Student: The target is a type II toxin-antitoxin system toxin of the PemK/MazF family: MKRGDFVTITMQGDFGKPRPALVIQANHFSESATVTVLPVTSTLVAAPLLRIKLQPEMENGLQKPSQVMIDKIMTVKREKVGPTFGRLDANVLVEVERCLALFLGIAK

The starting binder is an antibody Fv: VH: QVQLVQSGAEVKKPGSSVKVSCKASGGSFSSYYYHWVRQAPGQGLEWIGRILSKNDIINYNQKFKGRATITADKSTSTAYMELSSLRSEDTAVYYCARSDKSYPQLLAYWGQGTLVTVSS VL: QIQLTQSPSSLSASVGDRVTITCSASSSIEELYWYQQKPGKAPKAWIYYTDNLASGVPSRFSGSGSGTDYTLTISSLQPEDFATYYCQQGDYTTLTFGGGTKVEIK

Here is the predicted structure of the unmutated complex.
């Protein structure tokens, strides 16, 4: 898996249902025992800078209008990560990175 | 205008492998999912897996993981499915199908099918 | 992985009959697709995204449903409609088919 991939994750308390997530860790750490991701939701809210809106596309593999959740970064064990099913457009990934830097207080 | 042409029928012995090809025409090959579906005689449809070759994304039905290998050759616009360790239960017609442009999970275009017979 | 259960597995009907085929999902799904298959032929896309007819499909066909329960209906069965019908869904990484419903001449 690579930075910018969409994968499924299984979270505690989800009754085992897979959820979409965006891989955001650098590719240098691709062999780590854990994977750091931003969750993806189809529950759309108006929250600029905290939600990046995505439309379904062949390449991203999303089934319905979705949002990447900038403020819900999480790290999961690799065994909780399902197969890659899509990839985020590189230009949109830059926007995600910008929003994440602002959220974390790294950017001015 | 979209056409999927599959390789011819094959007869195989148990324990061997088979590789079925699917040549696509009428579009941008690498930008679509190509799916493999099989149908045993008198039985229903069974999804094996799919490939999106632009991004090297491959997904398998867990039942076939470890025995099925799906690949693609962009230069010839051809998808492949190889099934190893064949058993008599693998006797089926194997179809390739291409996704719809707007609905990636819709199998919009189908090949003619390839009969694979596994017998001793 | 979501399982699809089609009912009935087969039915016999006469030309002019109203026919209803059901497809039940093991958990809630968002999109359901239907395929028609005749003997010796590849399946054809028939109804997409629950209720949209594929190109060339007669208006006597309709689809409906939501959540876990979906139907395909033929309002007045014609001789060319005798076939096997499959429902299908997909999540992010997998596709599954229902077991099929064979529609036969009574």
């Amino acid at each position: 898996m690579k930075r910018g991939d969409f994968v499924t994750i299984t979270m505690q308390g989800d009754f085992g249902k897979p959820r979409p997530a965006l891989v955001i860790q650098a590719n240098h750490f691709s062999e780590s025992a854990t994977v750091t991701v931003l969750p993806v939701t189809s529950t759309l809210v108006a929250a600029p800078l905290l939600r990046i809106k995505l439309q379904p596309e062949m390449e991203n593999g999303l089934q319905k209008p979705s949002q990447v959740m900038i403020d819900k970064i999480m790290t999961v064990k690799r065994e909780k990560v399902g197969p890659t099913f899509g990839r985020l457009d590189a230009n949109v990934l830059v926007e995600v990175e910008r929003c994440l830097a602002l959220f974390l207080g790294i950017a001015k | 205008q979209v056409q999927l042409v599959q390789s011819g029928a094959e007869v195989k012995k148990p324990g061997s492998s088979v590789k079925v090809s699917c040549k696509a025409s009428g579009g941008s090959f690498s930008s679509y999912y190509y799916h493999w579906v099989r149908q045993a005689p008198g039985q229903g449809l069974e999804w094996i897996g799919r490939i999106l070759s632009k991004n090297d994304i491959i997904n398998y039905n867990q039942k076939f993981k470890g025995r099925a290998t799906i690949t693609a050759d962009k230069s010839t616009s051809t998808a492949y499915m190889e099934l190893s360790s064949l058993r008599s239960e693998d006797t089926a017609v194997y179809y390739c199908a291409r996704s719809d442009k707007s609905y990636p999970q819709l199998l919009a275009y189908w090949g003619q099918g390839t009969l694979v017979t596994v017998s001793s | 992985q979501i399982q699809l259960t089609q009912s009935p597995s087969s039915l016999s009907a006469s030309v002019g009959d109203r026919v209803t085929i059901t497809c039940s999902a093991s958990s809630s799904i968002e999109e359901l697709y239907w395929y028609q298959q005749k003997p010796g032929k590849a399946p054809k896309a028939w109804i997409y995204y629950t209720d949209n007819l594929a190109s060339g499909v007669p208006s006597r066909f309709s689809g409906s449903g939501s959540g876990t329960d979906y139907t395909l209906t033929i309002s007045s069965l014609q001789p060319e409609d005798f076939a096997t019908y499959y429902c299908q869904q997909g999540d992010y990484t997998t596709l599954t088919f229902g077991g099929g419903t064979k529609v036969e001449i009574k």

How does it sit on the toxin?

Tutor: All the structures and outcomes here are computational predictions, plausible but not measured. Numbering is sequential along each chain; H: and L: mark the binder's heavy and light chains, and target residues have no prefix.

H:Tyr33 and H:Pro104 rest on Met58 in a target loop, where H:Lys54 forms a salt bridge with Glu59 and L:Glu30 another with Lys64. H:Ile57 lies along Thr84, Phe85 and Gly86, while H:Asn59 hydrogen-bonds to the Thr84 backbone. L:Tyr92 nestles among Thr8, Pro20, Leu62, Gln63 and Phe85. This design is our first parent, the running best against which a trial is compared.

Student: What happens with L:Asp91→Glu + L:Tyr92→Trp?

Tutor: That is expected to be a weaker binder. In CDR-L3, either acid only grazes Gln63, while tryptophan keeps Thr8, Pro20 and Phe85 but loses Leu62 and Gln63. The larger ring may fit less well, though the two swaps aren't separated.

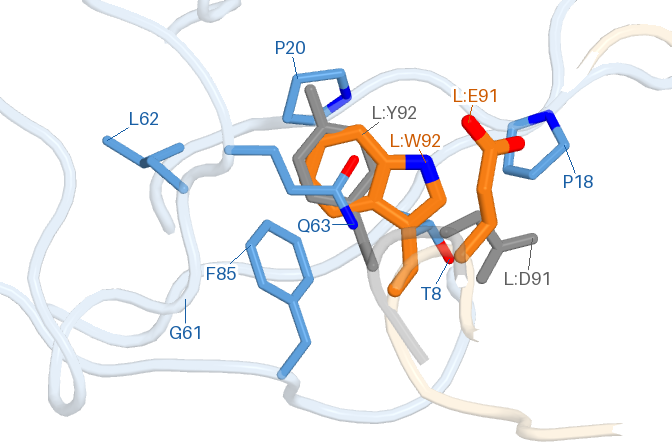
L:Tyr92→Trp + L:Asp91→Glu, with old side chains gray, new ones orange, and target residues including Pro20, Gln63 and Phe85 blue. The close-ups each come from a single predicted structure, whose polar contacts are dashed; the description keeps to bonds found in a majority of the models.

Student: And L:Glu31→Asp + L:Asp91→Ile?

Tutor: The prediction is a weaker binder. The shorter acid in CDR-L1 loses its faint touch on Gln63, and isoleucine settles against Pro18 instead of brushing Gln63. Gaining a nonpolar contact does not ensure a better design.

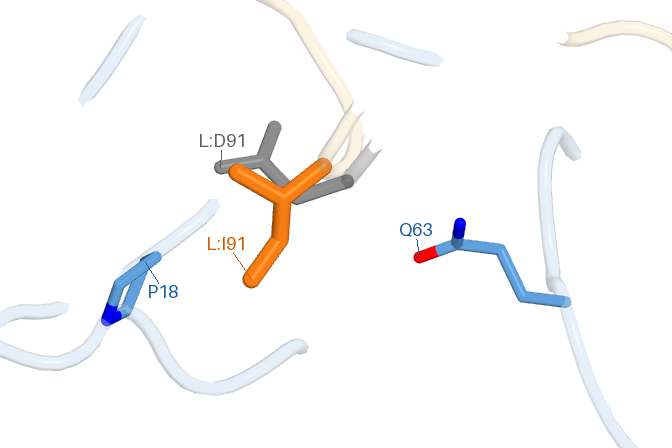
L:Asp91→Ile, shown with Pro18 and Gln63.

Student: What about H:Asp100→His + H:Gln105→Ile, in CDR-H3?

Tutor: It is expected to bind about as well as the parent, which stays. Before and after, these positions merely skim Met58 and Gln63, respectively, which may be why such different chemistry is tolerated.

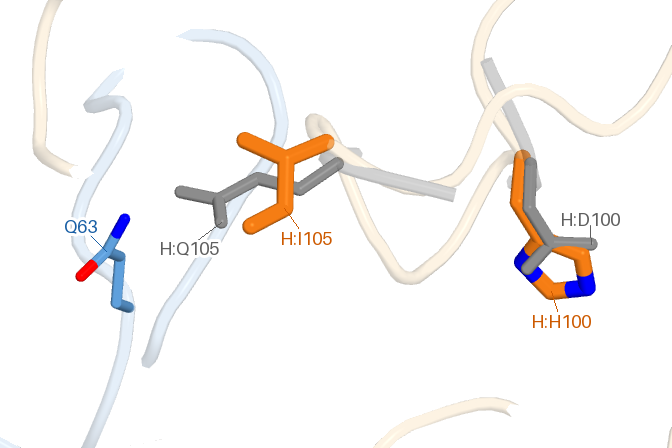
H:Gln105→Ile + H:Asp100→His, shown with Gln63.

Student: How does L:Thr93→Phe fare?

Tutor: A much weaker binder is expected. Threonine sits against Pro83 and Phe85, whereas the variant cannot be placed reliably on the target. A bulky ring probably overfills the space.

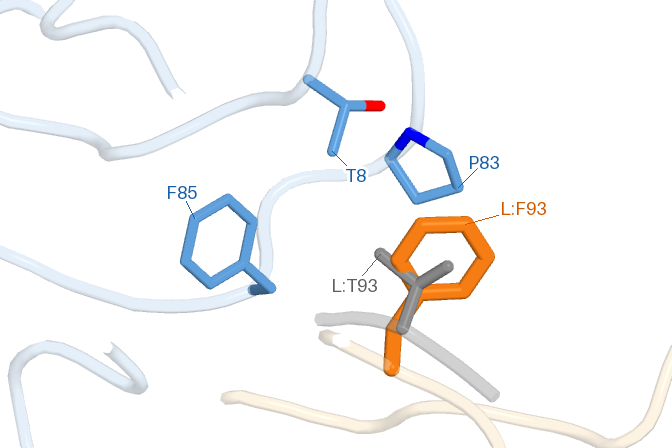
L:Thr93→Phe beside Thr8, Pro83 and Phe85.

Student: And H:Ser99→Ile?

Tutor: This is expected to be a weaker binder. The CDR-H3 serine just brushes Met58, and with isoleucine the binding arrangement is uncertain. A branched side chain might crowd the loop, but no contacts confirm that.

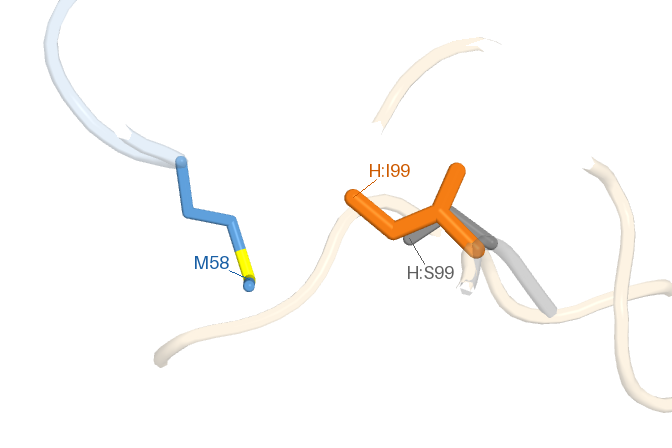
H:Ser99→Ile near Met58.

Student: What comes of H:Asn55→Lys + H:Asp100→Phe?

Tutor: The pair is expected to make a much weaker binder, and no dependable complex emerges. H:Asn55, in CDR-H2, lies against Arg87, so lysine could bring like charges together. The phenylalanine, replacing an aspartate that skims Met58, may also contribute.

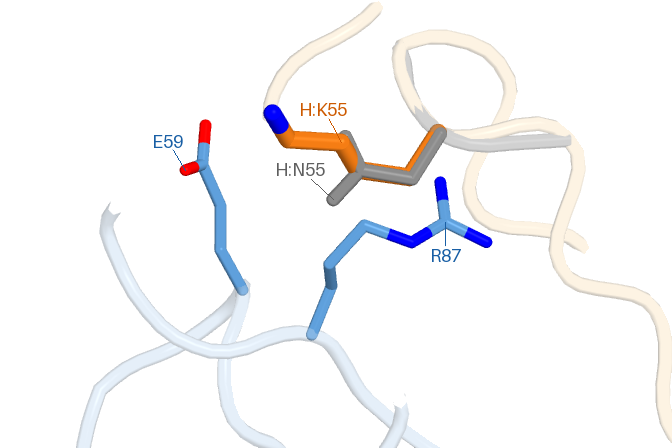
H:Asn55→Lys with Glu59 and Arg87.

Student: What does H:Ile58→Thr do?

Tutor: It is expected to give a stronger binder, which becomes the parent. Isoleucine has no lasting target contact, and threonine only grazes Thr84. Nearby, H:Ile57 gains Arg87, and H:Tyr33 moves its hydrogen bond from the backbone of Phe85 to that of Met58. The benefit may be indirect, through how CDR-H2 settles.

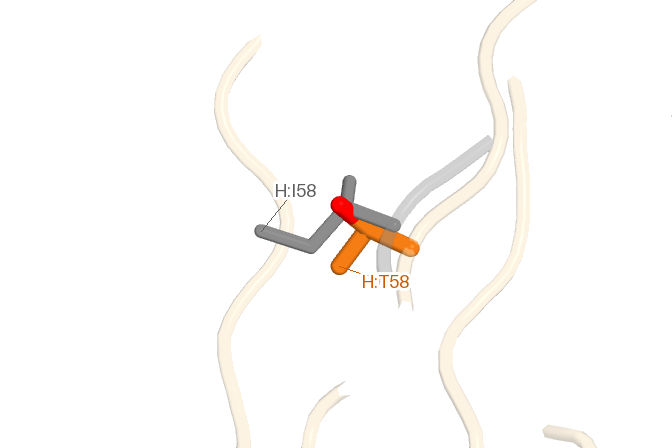
H:Ile58→Thr, with no target residue near enough to be drawn.

Student: How about H:Ile57→Leu + L:Tyr92→Arg?

Tutor: Expect a much weaker binder, with no trustworthy placement. Both swaps alter broad contacts: isoleucine's along Thr84 to Arg87, and tyrosine's around Pro20, Leu62 and Phe85. Putting a charge in that largely nonpolar patch is plausibly costly, but leucine's different branching could matter too.

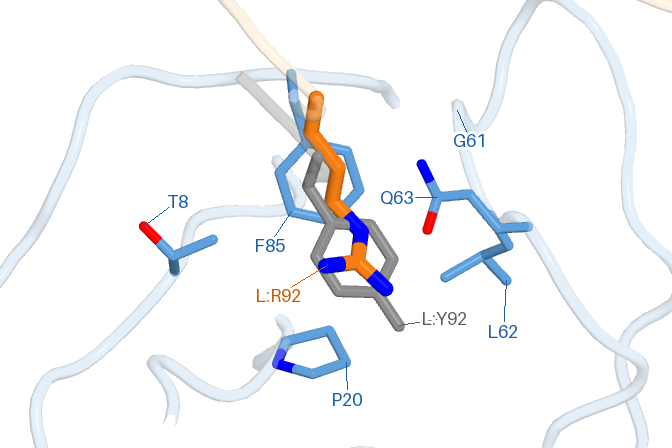
L:Tyr92→Arg among target residues including Pro20, Leu62 and Phe85.

Student: And H:Tyr32→Ser + H:Pro104→Ala?

Tutor: That design is expected to be a weaker binder. Tyrosine and serine both graze Met58 from CDR-H1, but alanine reduces proline's packing on Met58 to a light touch. Losing the proline ring may also loosen CDR-H3.

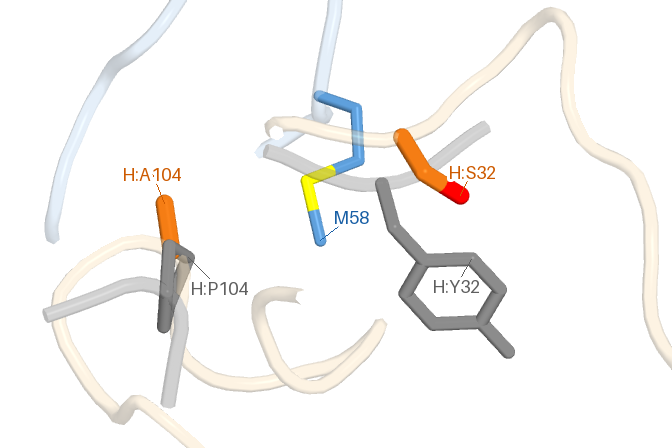
H:Pro104→Ala + H:Tyr32→Ser around Met58.

Student: What follows from L:Gly90→Ser?

Tutor: A stronger binder is expected, and the swap is carried forward. Both residues hydrogen-bond to Gln63 through their own backbone, so the contacts don't explain the gain. Serine, being less flexible, might steady CDR-L3.

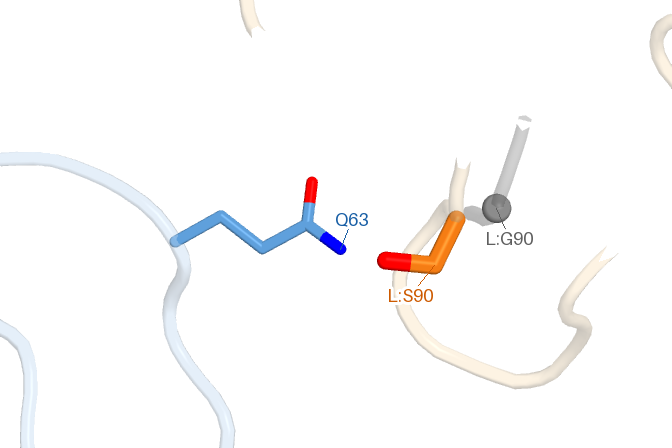
L:Gly90→Ser beside Gln63.

Student: What about H:Asn55→His + L:Glu30→Asp?

Tutor: This is expected to be a stronger binder and becomes the parent. Beforehand, H:Asn55 hydrogen-bonds to the Glu59 backbone and, through its own backbone, to Arg87. Histidine instead bonds to the Glu59 side chain and leans on Arg87. L:Asp30 stays against Lys64 but trades the salt bridge for a hydrogen bond to Gln63.

Elsewhere, H:Ser31 gains packing and a hydrogen bond with Glu59, and H:Tyr32 settles on Met58. H:Tyr33 loses its bond to Met58, H:Leu52 its packing there, and H:Ile57 its contact with Arg87. Better polar pairing around Glu59 and Gln63 may be the reason, but neither swap can be credited alone.

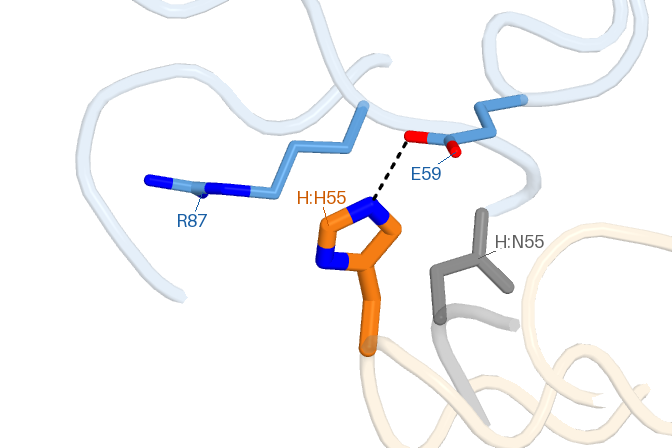
H:Asn55→His with Glu59 and Arg87.

Student: How does H:Ser31→Ala + L:Asp30→Ala compare?

Tutor: It is expected to be a much weaker binder. A methyl side chain cannot hydrogen-bond, so the links to Glu59 and Gln63 vanish, although L:Ala30 still meets Lys64. H:Tyr33 also loses Gly61, and H:Lys101 its backbone bond with Met58. New packing on Met58 and Glu59 apparently cannot compensate.

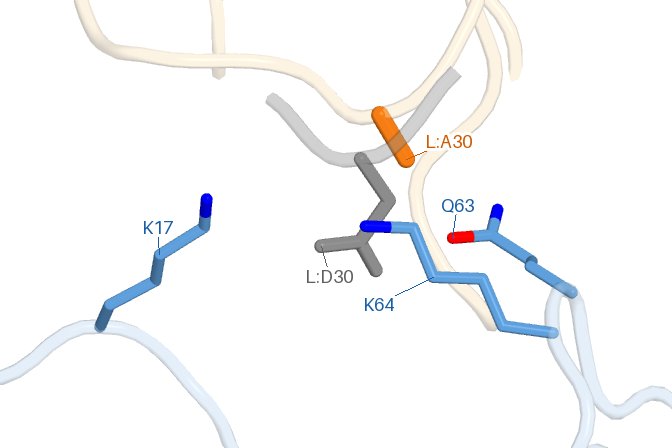
L:Asp30→Ala with Lys17, Gln63 and Lys64.

Student: And H:Ser31→Lys + L:Leu95→Tyr?

Tutor: The expectation is a weaker binder. Lysine only brushes Met58 and Glu59, giving up serine's hydrogen bond without forming a salt bridge. Neither residue at L:95 steadily touches the target, though an indirect effect is possible.

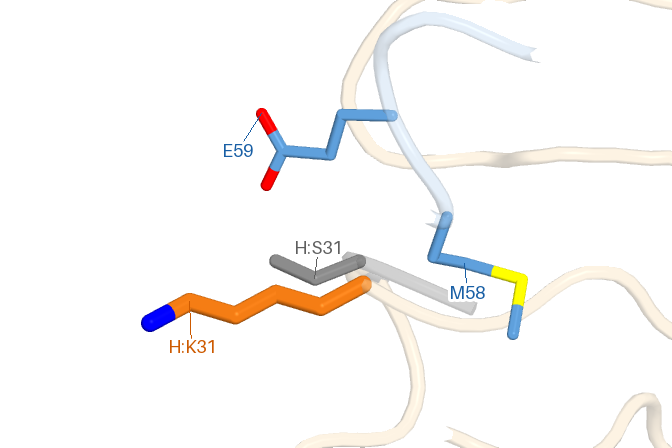
H:Ser31→Lys near Met58 and Glu59.

Student: What does H:Pro104→Leu do?

Tutor: It is expected to make a much weaker binder. In this parent, proline fits against Pro56, Glu57 and Gly61; leucine meets Glu57 and Met58. The hydrogen bonds from H:Ser31 to Glu59 and H:Tyr33 to Gly61 disappear, though the L:Asp91 backbone gains one to Gln63. Proline's compact ring probably helps seat the target loop.

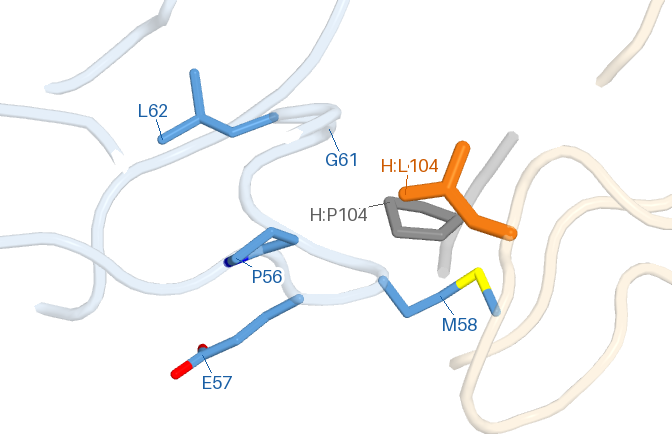
H:Pro104→Leu with target residues including Pro56, Glu57, Met58 and Gly61.

Student: What about H:Ser31→Lys alone?

Tutor: On its own, it is expected to give a weaker binder. Lysine merely skims Met58, the bond to Glu59 goes, and H:Tyr33 and H:Leu52 lose Gly61 and Glu59, respectively. A short hydroxyl side chain seems to suit this spot better than a long one of complementary charge.

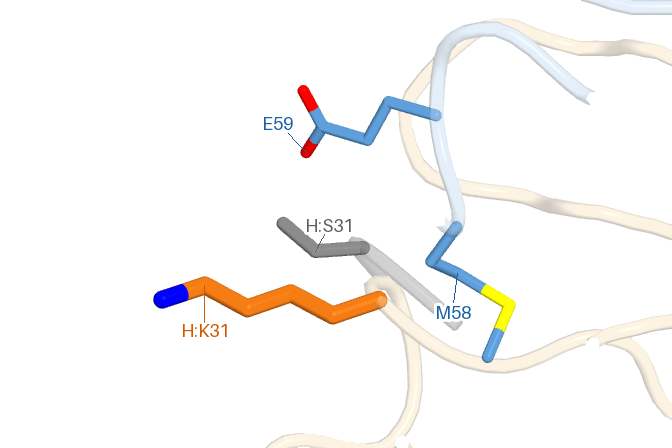
H:Ser31→Lys, shown with Met58 and Glu59.

Student: And H:Ser30→Thr + H:Ser102→Lys?

Tutor: That is expected to be a weaker binder. Position H:30 makes no steady contact either way, and lysine loses serine's light touch on Pro56 and Glu57. The bonds from H:Ser31 to Glu59 and H:Tyr33 to Gly61 go too, suggesting that peripheral swaps can disturb their neighbours.

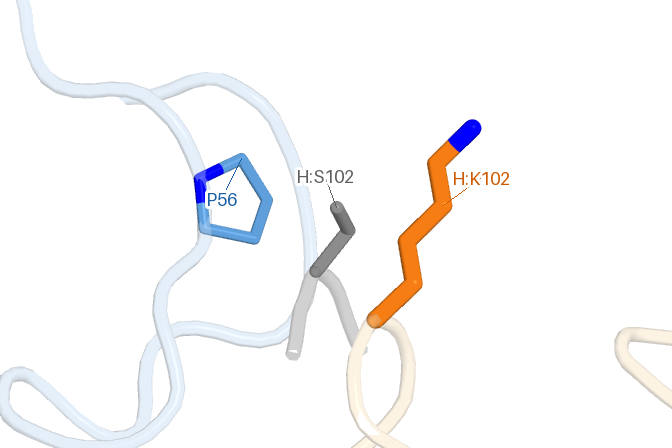
H:Ser102→Lys near Pro56.

Student: Which design is best overall?

Tutor: The one carrying H:Ile58→Thr + L:Gly90→Ser + H:Asn55→His + L:Glu30→Asp. It is expected to be a much stronger binder than the start, and its interface is modelled with confidence.

Its sequence is: VH: QVQLVQSGAEVKKPGSSVKVSCKASGGSFSSYYYHWVRQAPGQGLEWIGRILSKHDITNYNQKFKGRATITADKSTSTAYMELSSLRSEDTAVYYCARSDKSYPQLLAYWGQGTLVTVSS VL: QIQLTQSPSSLSASVGDRVTITCSASSSIDELYWYQQKPGKAPKAWIYYTDNLASGVPSRFSGSGSGTDYTLTISSLQPEDFATYYCQQSDYTTLTFGGGTKVEIK

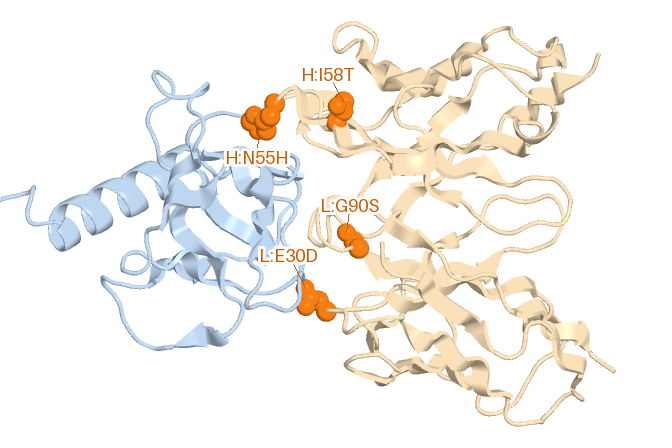
The whole final complex, with the target pale blue, the binder pale orange, and side chains that differ from the start as orange spheres.

Student: So what does this target want from a binder?

Tutor: The predictions favor close packing around Phe85, from an aromatic L:Tyr92, a small L:Thr93 and a branched H:Ile57, with threonine next door at H:58. Along the target loop they favor well-placed polar groups: H:Ser31, H:Lys54 and H:His55 for Glu59, H:Tyr33 for the Gly61 backbone, and L:Asp30 and L:Ser90 for Gln63, with a compact proline at H:104.

They disfavor bulk at L:93, H:99 and H:104, and lysine at H:31. Judging only from paired swaps, they also disfavor positive charge at H:55 or L:92, and stripping away the hydrogen bonds to Glu59 and Gln63.